# Fitting a minibinder to a hexapeptide-repeat transferase

How does one small protein cover a surface that is both greasy and positively charged? Leucine and isoleucine favor being hidden from water, while arginine and lysine are costly to bury without a polar partner. Our site, on a Bacillota transferase hexapeptide (six repeat-containing) protein, puts these residues side by side.

Here is the target: MSELSILLRKIRFASIVSWRKRSAWIKKHDIFMEYGDHILFQPRKLPNDPKLIKFHNNIAIATDVFFCNHDVIHFVLDDEEQKNIKSHIGCIEIMDNVFIGANSIIMPDVRIGPNAIVAAGSVVTKDVLPGKIVGGVPAKVIGDYEELMKERIQESAQISSTVRSERILEEWEKFYSKRG

And here is our starting minibinder, 68 residues long: SPDDDRAAELVAPLGEEGERLLELYREAVAAGSPENFDDDAADEAYAILDRHQNLPVVAFVVSKLFLN

Backbone model:
């Protein structure tokens, strides 16, 4: 692709507001090395070298997740007389049933899941093993996927409202019942 | 409209592909927002823009596709 074509593609991608239209666009244009089914992709900037990234199925990628599939440290290290230092790149693979929270950074050479959760604001530097919840900088195991699932199923059974405005009021009542 | 007149003026040097690009521009305006503009039509418009490398035309047309 020409430089102009790359720019126009980035501009078109950024203009898509609906996550459903964005995921359909990603699949139609064969953006990533693999892009499965039932994927919520909220970032509005395409990663560099997107063919280094695979997405399996049933995945949610929240706002401003950054796929850091390469660095330019070689630019600094190759200064002066040091030559032939190559760029560092790596693959990122997102397995089935994965949620990646907003503003997380995913480093190269990382596999996440299946059945994994990355808490918002995390920097994932190593694989996230099946069934784990990770968070922090650098991300560490902070919980268990199955335990969270059971907890959220039970929590959902306690919700009576079907209207968002009523649900908001319920959540404020619950909030103050714990704190006064 | 002033924007339609300007679009027509800018694409005129592009000949037949300029006329097609003007049609696609009008479809984009009629769509009301960038994400509602037909994706195949957007691909065609971008292919025309890429073939001609006319930056004033690119800047004008893309502003409509991006600002909505």
């Amino acid at each position: 692709m020409s430089e102009l074509s790359i720019l126009l593609r980035k501009i078109r991608f950024a203009s898509i507001v609906s996550w459903r239209k964005r995921s359909a666009w990603i699949k139609k244009h064969d953006i990533f090395m693999e892009y499965g089914d039932h994927i919520l992709f909220q970032p509005r900037k395409l990663p560099n070298d997107p063919k280094l990234i695979k997405f399996h199925n049933n995945i949610a990628i929240a706002t401003d997740v950054f796929f850091c599939n390469h660095d330019v440290i070689h630019f600094v290290l190759d200064d002066e007389e040091q030559k032939n230092i190559k760029s560092h790149i790596g693959c990122i693979e997102i397995m089935d049933n994965v949620f990646i929270g907003a503003n997380s950074i995913i480093m190269p050479d990382v596999r996440i899941g299946p059945n994994a959760i990355v808490a918002a604001g995390s920097v994932v530097t190593k694989d996230v093993l099946p069934g784990k919840i990770v968070g922090g900088v650098p991300a560490k195991v902070i919980g268990d996927y199955e335990e969270l699932m059971k907890e959220r199923i039970q929590e959902s059974a306690q919700i009576s409202s079907t209207v968002r405005s009523e649900r908001i009021l319920e959540e404020w009542e619950k909030f103050y019942s714990k704190r006064g | 409209s002033p924007d339609d007149d300007r679009a027509a003026e800018l694409v005129a040097p592009l000949g037949e592909e300029g006329e097609r690009l003007l049609e696609l521009y009008r479809e984009a305006v009629a769509a009301g927002s960038p994400e509602n503009f037909d994706d195949d039509a957007a691909d065609e418009a971008y292919a025309i823009l890429d073939r001609h490398q006319n930056l004033p035309v690119v800047a004008f047309v893309v502003s409509k596709l991006f600002l909505n």

Every structure and binding outcome we discuss is a computed prediction, with nothing measured at the bench. Each round makes substitutions in the best binder so far, which I call the incumbent.

At the outset, a binder loop lies by the target's Ser15, Val17 and Lys21. The binder's third helix offers acids to target Arg12 and Lys28, then runs past target Leu8. Its fourth helix covers target Leu4 and Ile11.

## The loop and the third helix

Round one brings E35D and D40E, and this variant is predicted to bind about as tightly as the incumbent. In the binder's loop, Asp35 still rests against target Val17 but loses glutamate's hydrogen bonds to the target backbone. On the third helix, Glu40 preserves the salt bridge to target Lys28. Other contacts come and go, perhaps cancelling out, and we keep the starting design.

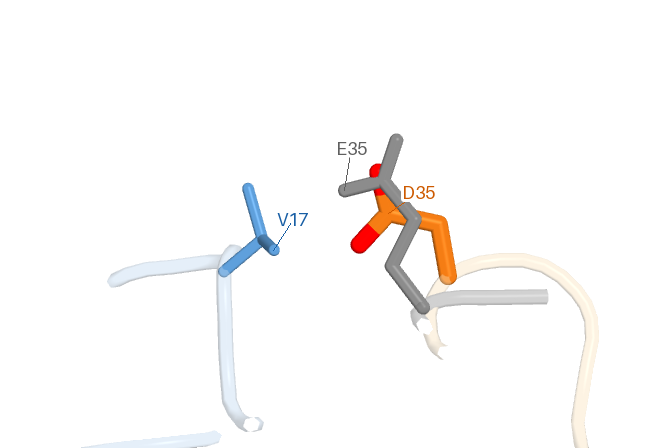
E35D beside target Val17, with the old side chain in gray, the new one in orange and the target's residues in blue. Throughout, dashed lines are the polar contacts of just the one model drawn; the discussion ignores those that don't recur across predictions.

In round two, Y46F is expected to strengthen the complex. Binder Tyr46, on the third helix, lies against the target's Leu8 and Arg12. Phenylalanine keeps both and also reaches target Ile11, while binder Asp43 gains bonds to target Arg12 and Trp25, and the loop gives up some contacts. Only a hydroxyl has gone, so I infer that the plain ring settles better into this largely nonpolar spot. Phe46 goes forward.

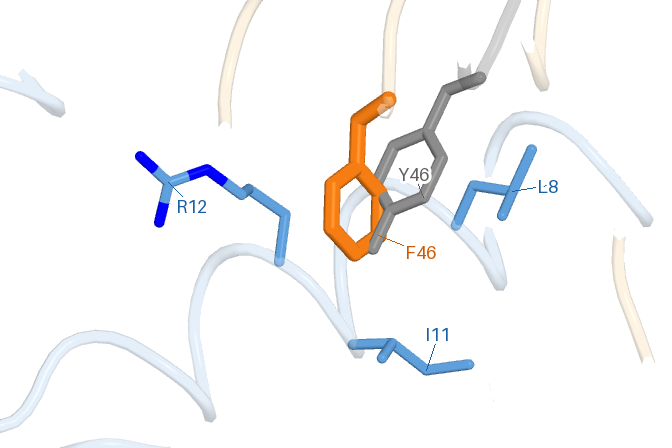
Y46F among the target's Leu8, Ile11 and Arg12.

## Around the target's Leu4 and Arg12

Round three pairs Q53S with V58F, producing far looser predicted binding than the incumbent's. Binder Gln53, in a loop, hydrogen-bonds to target Ser2 and Ser5, and it joins Val58 of the fourth helix in covering target Leu4. The variant cannot be placed reliably, so we have no new contacts to inspect. Serine may be too short, or phenylalanine too bulky. Neither is kept.

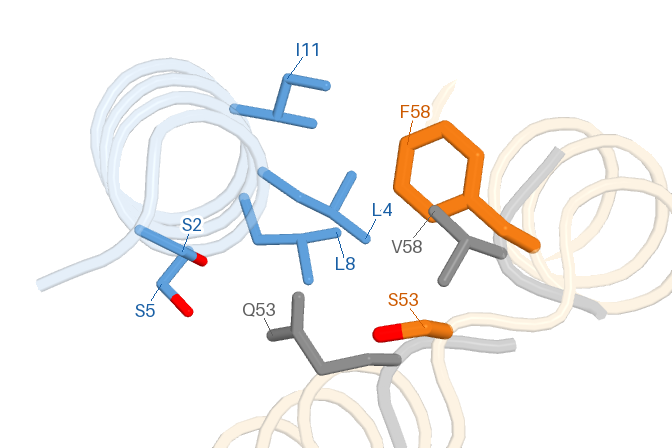
V58F and Q53S with target Ser2, Leu4, Ser5, Leu8 and Ile11.

Round four, D39E with V58A, seems to help binding in the prediction. On the binder's third helix, Glu39 keeps the hydrogen bond from its backbone to target Arg12, and the salt bridge moves from target Lys21 to that arginine. Binder Ala58 only grazes target Leu4, which valine covered. The new charge pairing could explain the gain, but so could the smaller side chain. Both substitutions enter the incumbent.

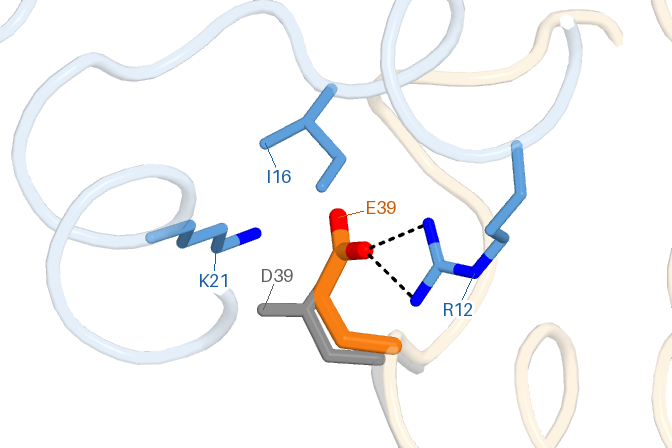
D39E with target Arg12, Ile16 and Lys21.

Round five's variant, with E35H, A42M, F46W and L55G, looks like a worse binder as modelled. Binder Trp46 hydrogen-bonds to the backbone of target Leu8 but loses target Ile11, and Met42 now leans on target Arg12. His35 only brushes target Val17, while Gly55, as marginal a contact as the leucine it replaces, may destabilize the binder's fourth helix. New contacts do not guarantee a gain, and the incumbent stays.

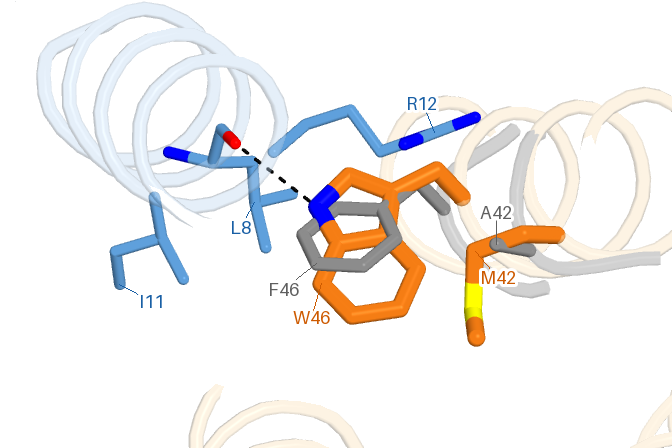
F46W and A42M with target Leu8, Ile11 and Arg12.

## The target's basic patch

Round six tries A42Q and D43N, and the computed grip is far looser than before. In the incumbent's third helix, Ala42 hardly meets the target, whereas Asp43 forms salt bridges to target Arg12 and Lys28 and hydrogen bonds to target Trp25 and His29. The variant has no dependable placement and is dropped. I suspect the lost charge, although glutamine could also crowd the arginine.

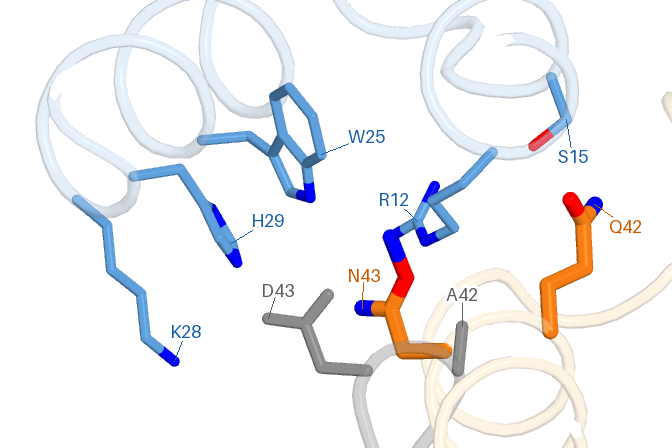
D43N and A42Q with target Arg12, Ser15, Trp25, Lys28 and His29.

As for E35I and E39Q in round seven, the binder is predicted to hold on more loosely. Its Ile35 loses the loop's contact with target Val17. Its Gln39 hydrogen-bonds to target Arg12 and to the backbone of target Lys21, but a neutral amide cannot make the former salt bridge. Either loss could matter, and both glutamates stay.

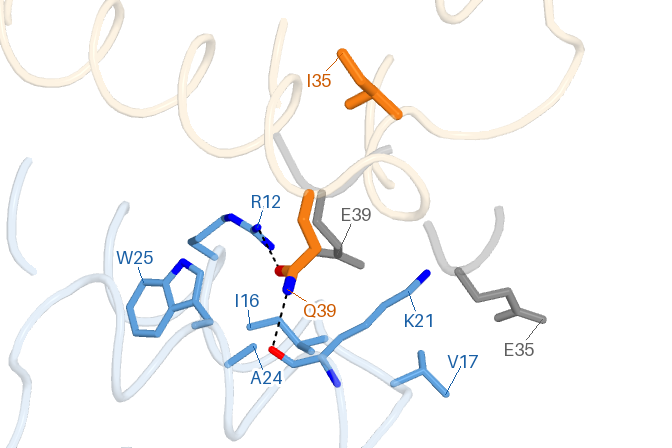
E39Q and E35I near target Arg12, Val17 and Lys21.

## Along the target's Ile11 and Ser15

In round eight, E35D, F46Y, V62L and L67F are expected to weaken the complex. Binder Asp35, Tyr46 and Leu62 keep their predecessors' partners, while Phe67, at the binder's tail, loses leucine's contact with target Ile11. The restored hydroxyl is also a suspect, given round two, but we cannot divide the blame. We keep none of them.

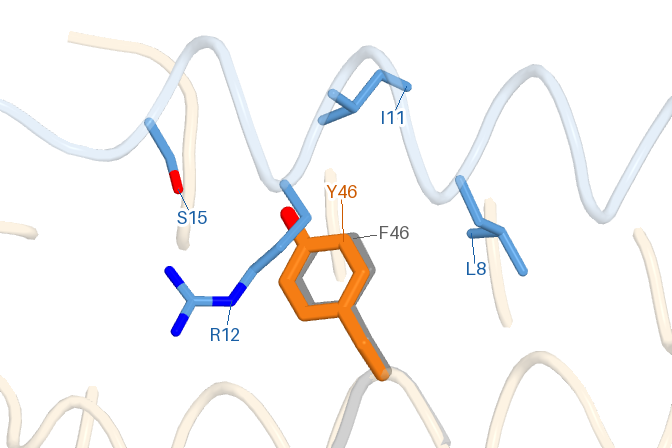
F46Y with target Leu8, Ile11, Arg12 and Ser15.

Round nine combines E16A, P34Y, E39D and F66Y, producing tighter predicted binding than the incumbent's. In the binder's loop, Tyr34 rests on target Ser15, which proline only skimmed. On the fourth helix, Tyr66 touches that serine as phenylalanine did and adds target Ile11. Binder Asp39 keeps glutamate's contacts, and position 16, on the binder's second helix, has no lasting contact either way.

Fuller packing may be the benefit, outweighing a lost salt bridge between binder Asp40 and target Lys28, though no substitution is tested alone. All four go forward.

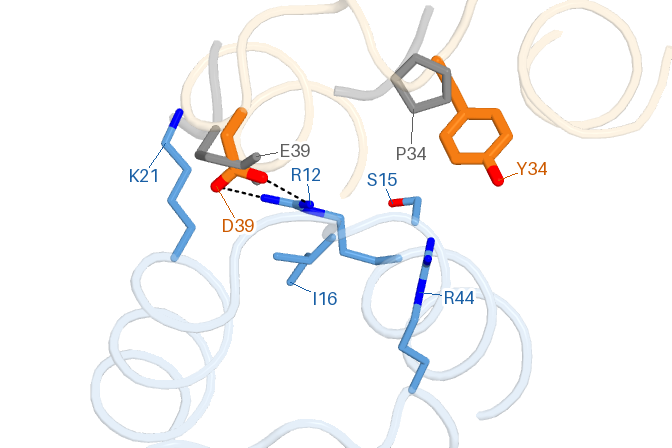
E39D and P34Y near target Arg12, Ser15 and Lys21.

Round ten, V62A alone, seems to hurt predicted binding badly. On the binder's fourth helix, alanine still touches target Ile11, just as valine does, and the small changes elsewhere do not explain so large a drop. Perhaps valine's two extra methyl groups fill space at the interface or brace the helix against the rest of the binder. Val62 stays.

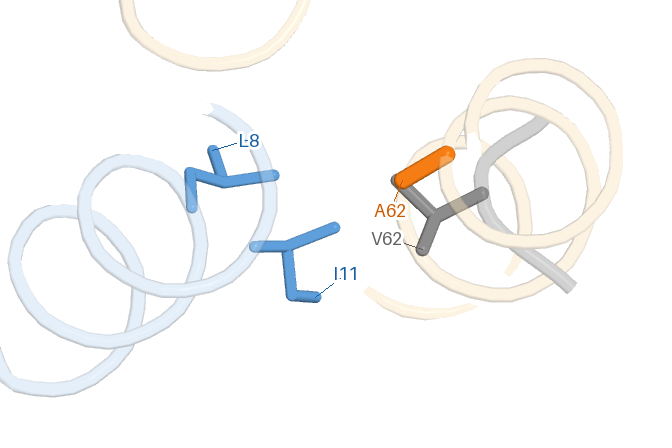
V62A beside target Leu8 and Ile11.

## The third helix and its flanking loops

Round eleven's variant, D43M with F46L, looks like a far worse binder in the prediction. Binder Met43 lies against target Arg9 and His29, with none of aspartate's salt bridges or hydrogen bonds. Leu46 holds target Leu8 but loses target Ile11 and Arg12, and the whole binder shifts. The original pair probably helps fix its position, and we retain both.

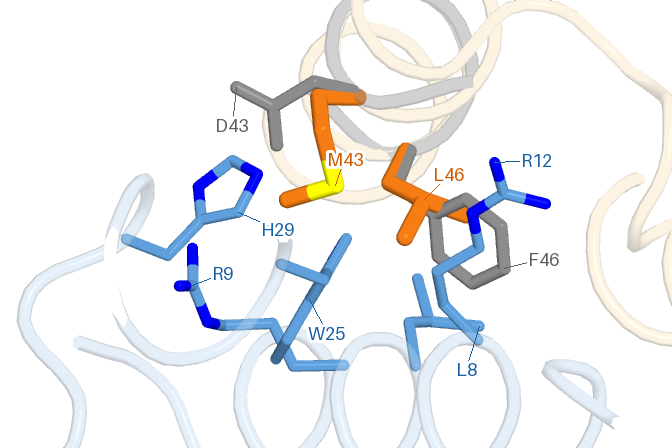
D43M and F46L with target Leu8, Arg9, Arg12, Trp25 and His29.

With E35F, D39E, N54I and A58V in round twelve, the modelled grip is much looser than before. In the binder's loops, Phe35 loses target Val17 and Ile54 loses a glancing touch on target Leu4. Binder Glu39 and Val58 keep the same partners, while Tyr34 comes off target Ser15. Disturbed loops may be responsible. Notice that D39E has now appeared in both a gain and a loss, a reminder of how little a group tells us about one member. The incumbent stands.

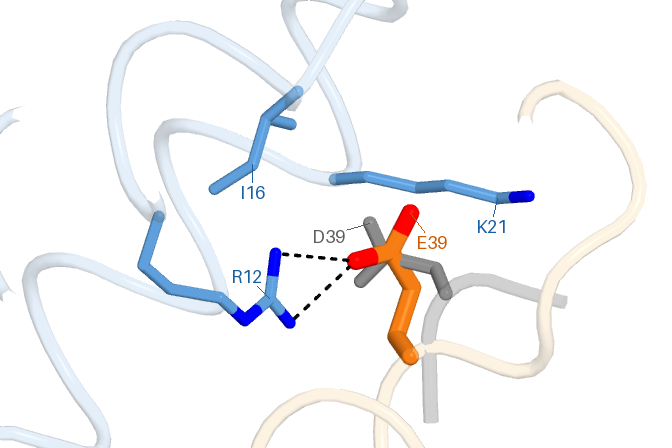
D39E beside the target's Arg12, Ile16 and Lys21.

## Across the third and fourth helices

Turning to L55I and Y66D in round thirteen, we find much weaker predicted binding. Binder Ile55 skims target Leu4 just as leucine does, but Asp66 gives up the ring's contacts with target Ile11 and Ser15. A short, charged side chain is presumably poor cover for an isoleucine, and the pair is set aside.

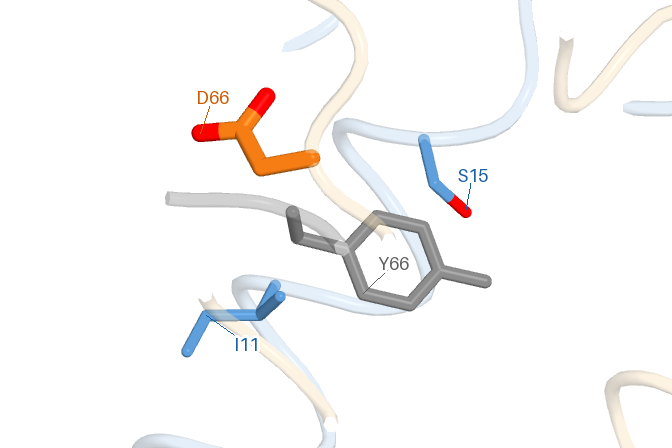
Y66D with target Ile11 and Ser15.

In round fourteen, E35G, D43A, F46Y and N54K are expected to weaken the complex severely. No trustworthy bound arrangement emerges, so we must reason from the incumbent, which we keep. Alanine cannot reproduce binder Asp43's bonds to the basic patch, making it my leading suspect. The returning hydroxyl and the two loop substitutions may add to the cost.

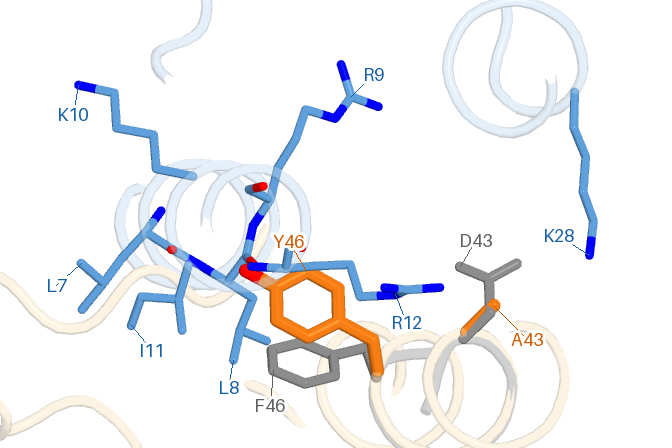
F46Y and D43A near target Leu8, Ile11, Arg12 and Lys28.

Round fifteen makes only D43H, which produces far looser computed binding than the incumbent's. Again the binder cannot be placed with confidence, and this time one substitution is responsible. Histidine is bulkier than aspartate and lacks its negative charge, so it probably suits the space between target Arg12 and Lys28 poorly. Binder Asp43 remains.

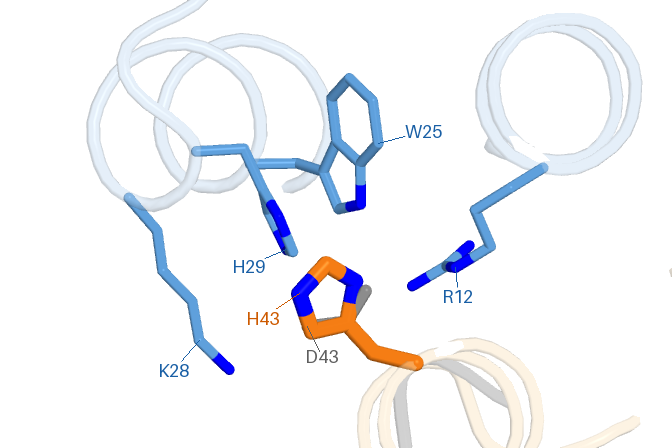
D43H with target Arg12, Trp25, Lys28 and His29.

Round sixteen, L55N with Y66E, seems to do great harm to modelled binding. Binder Asn55 loses its light touch on target Leu4, and Glu66 leaves target Ile11 and Ser15, merely grazing target Leu7. As in round thirteen, trading the ring for an acid is a plausible cause, though both rounds also alter binder position 55. The incumbent is unchanged.

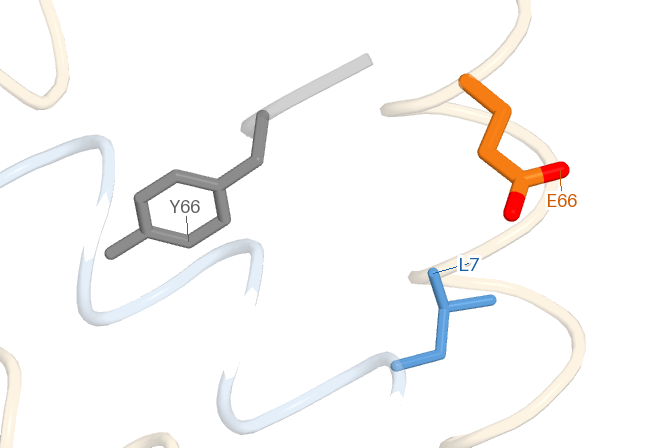
Y66E beside target Leu7.

## The whole interface

The best design is the one from round nine, carrying E16A, P34Y, Y46F, V58A and F66Y, with position 39 back at its original aspartate. It is predicted to bind far better than the start, and its interface is modelled with confidence.

Here is its sequence: SPDDDRAAELVAPLGAEGERLLELYREAVAAGSYENFDDDAADEAFAILDRHQNLPVAAFVVSKLYLN

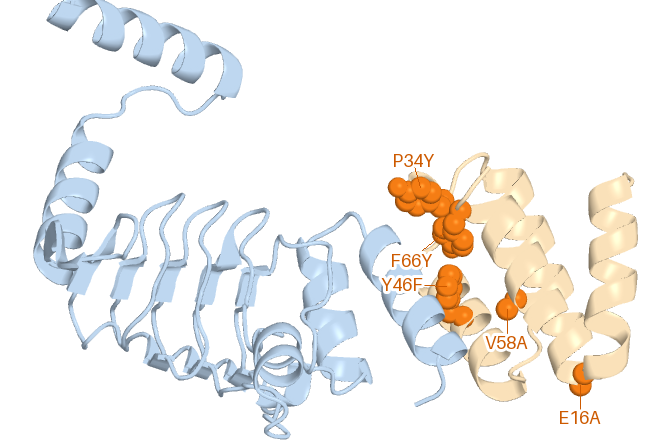
The whole final complex, with the target in pale blue, the binder in pale orange and side chains that differ from the start as orange spheres.

So what does this target want? At the basic patch, the predictions favor aspartate at binder position 43, engaging target Arg12, Trp25, Lys28 and His29. Every variant that replaces it fares far worse. They also appear to favor an acid at binder position 39, without settling which one.

Over the target's Leu8 and Ile11, they favor binder Phe46 over tyrosine and Val62 over alanine, each tested alone. Grouped substitutions give softer support to tyrosines at binder positions 34 and 66, around target Ser15. The best design also holds Glu35 against target Val17, Gln53 against target Ser2 and Ser5, and a small Ala58 beside target Leu4.

The predictions argue against removing the charge at binder position 43 or shrinking position 62 and, less certainly, against an acid at 66, a large ring at 58 or a greasy residue at 35. They favor a binder that brings carboxylates to the target's positive charges and closely fitted nonpolar surface to the helix beside them.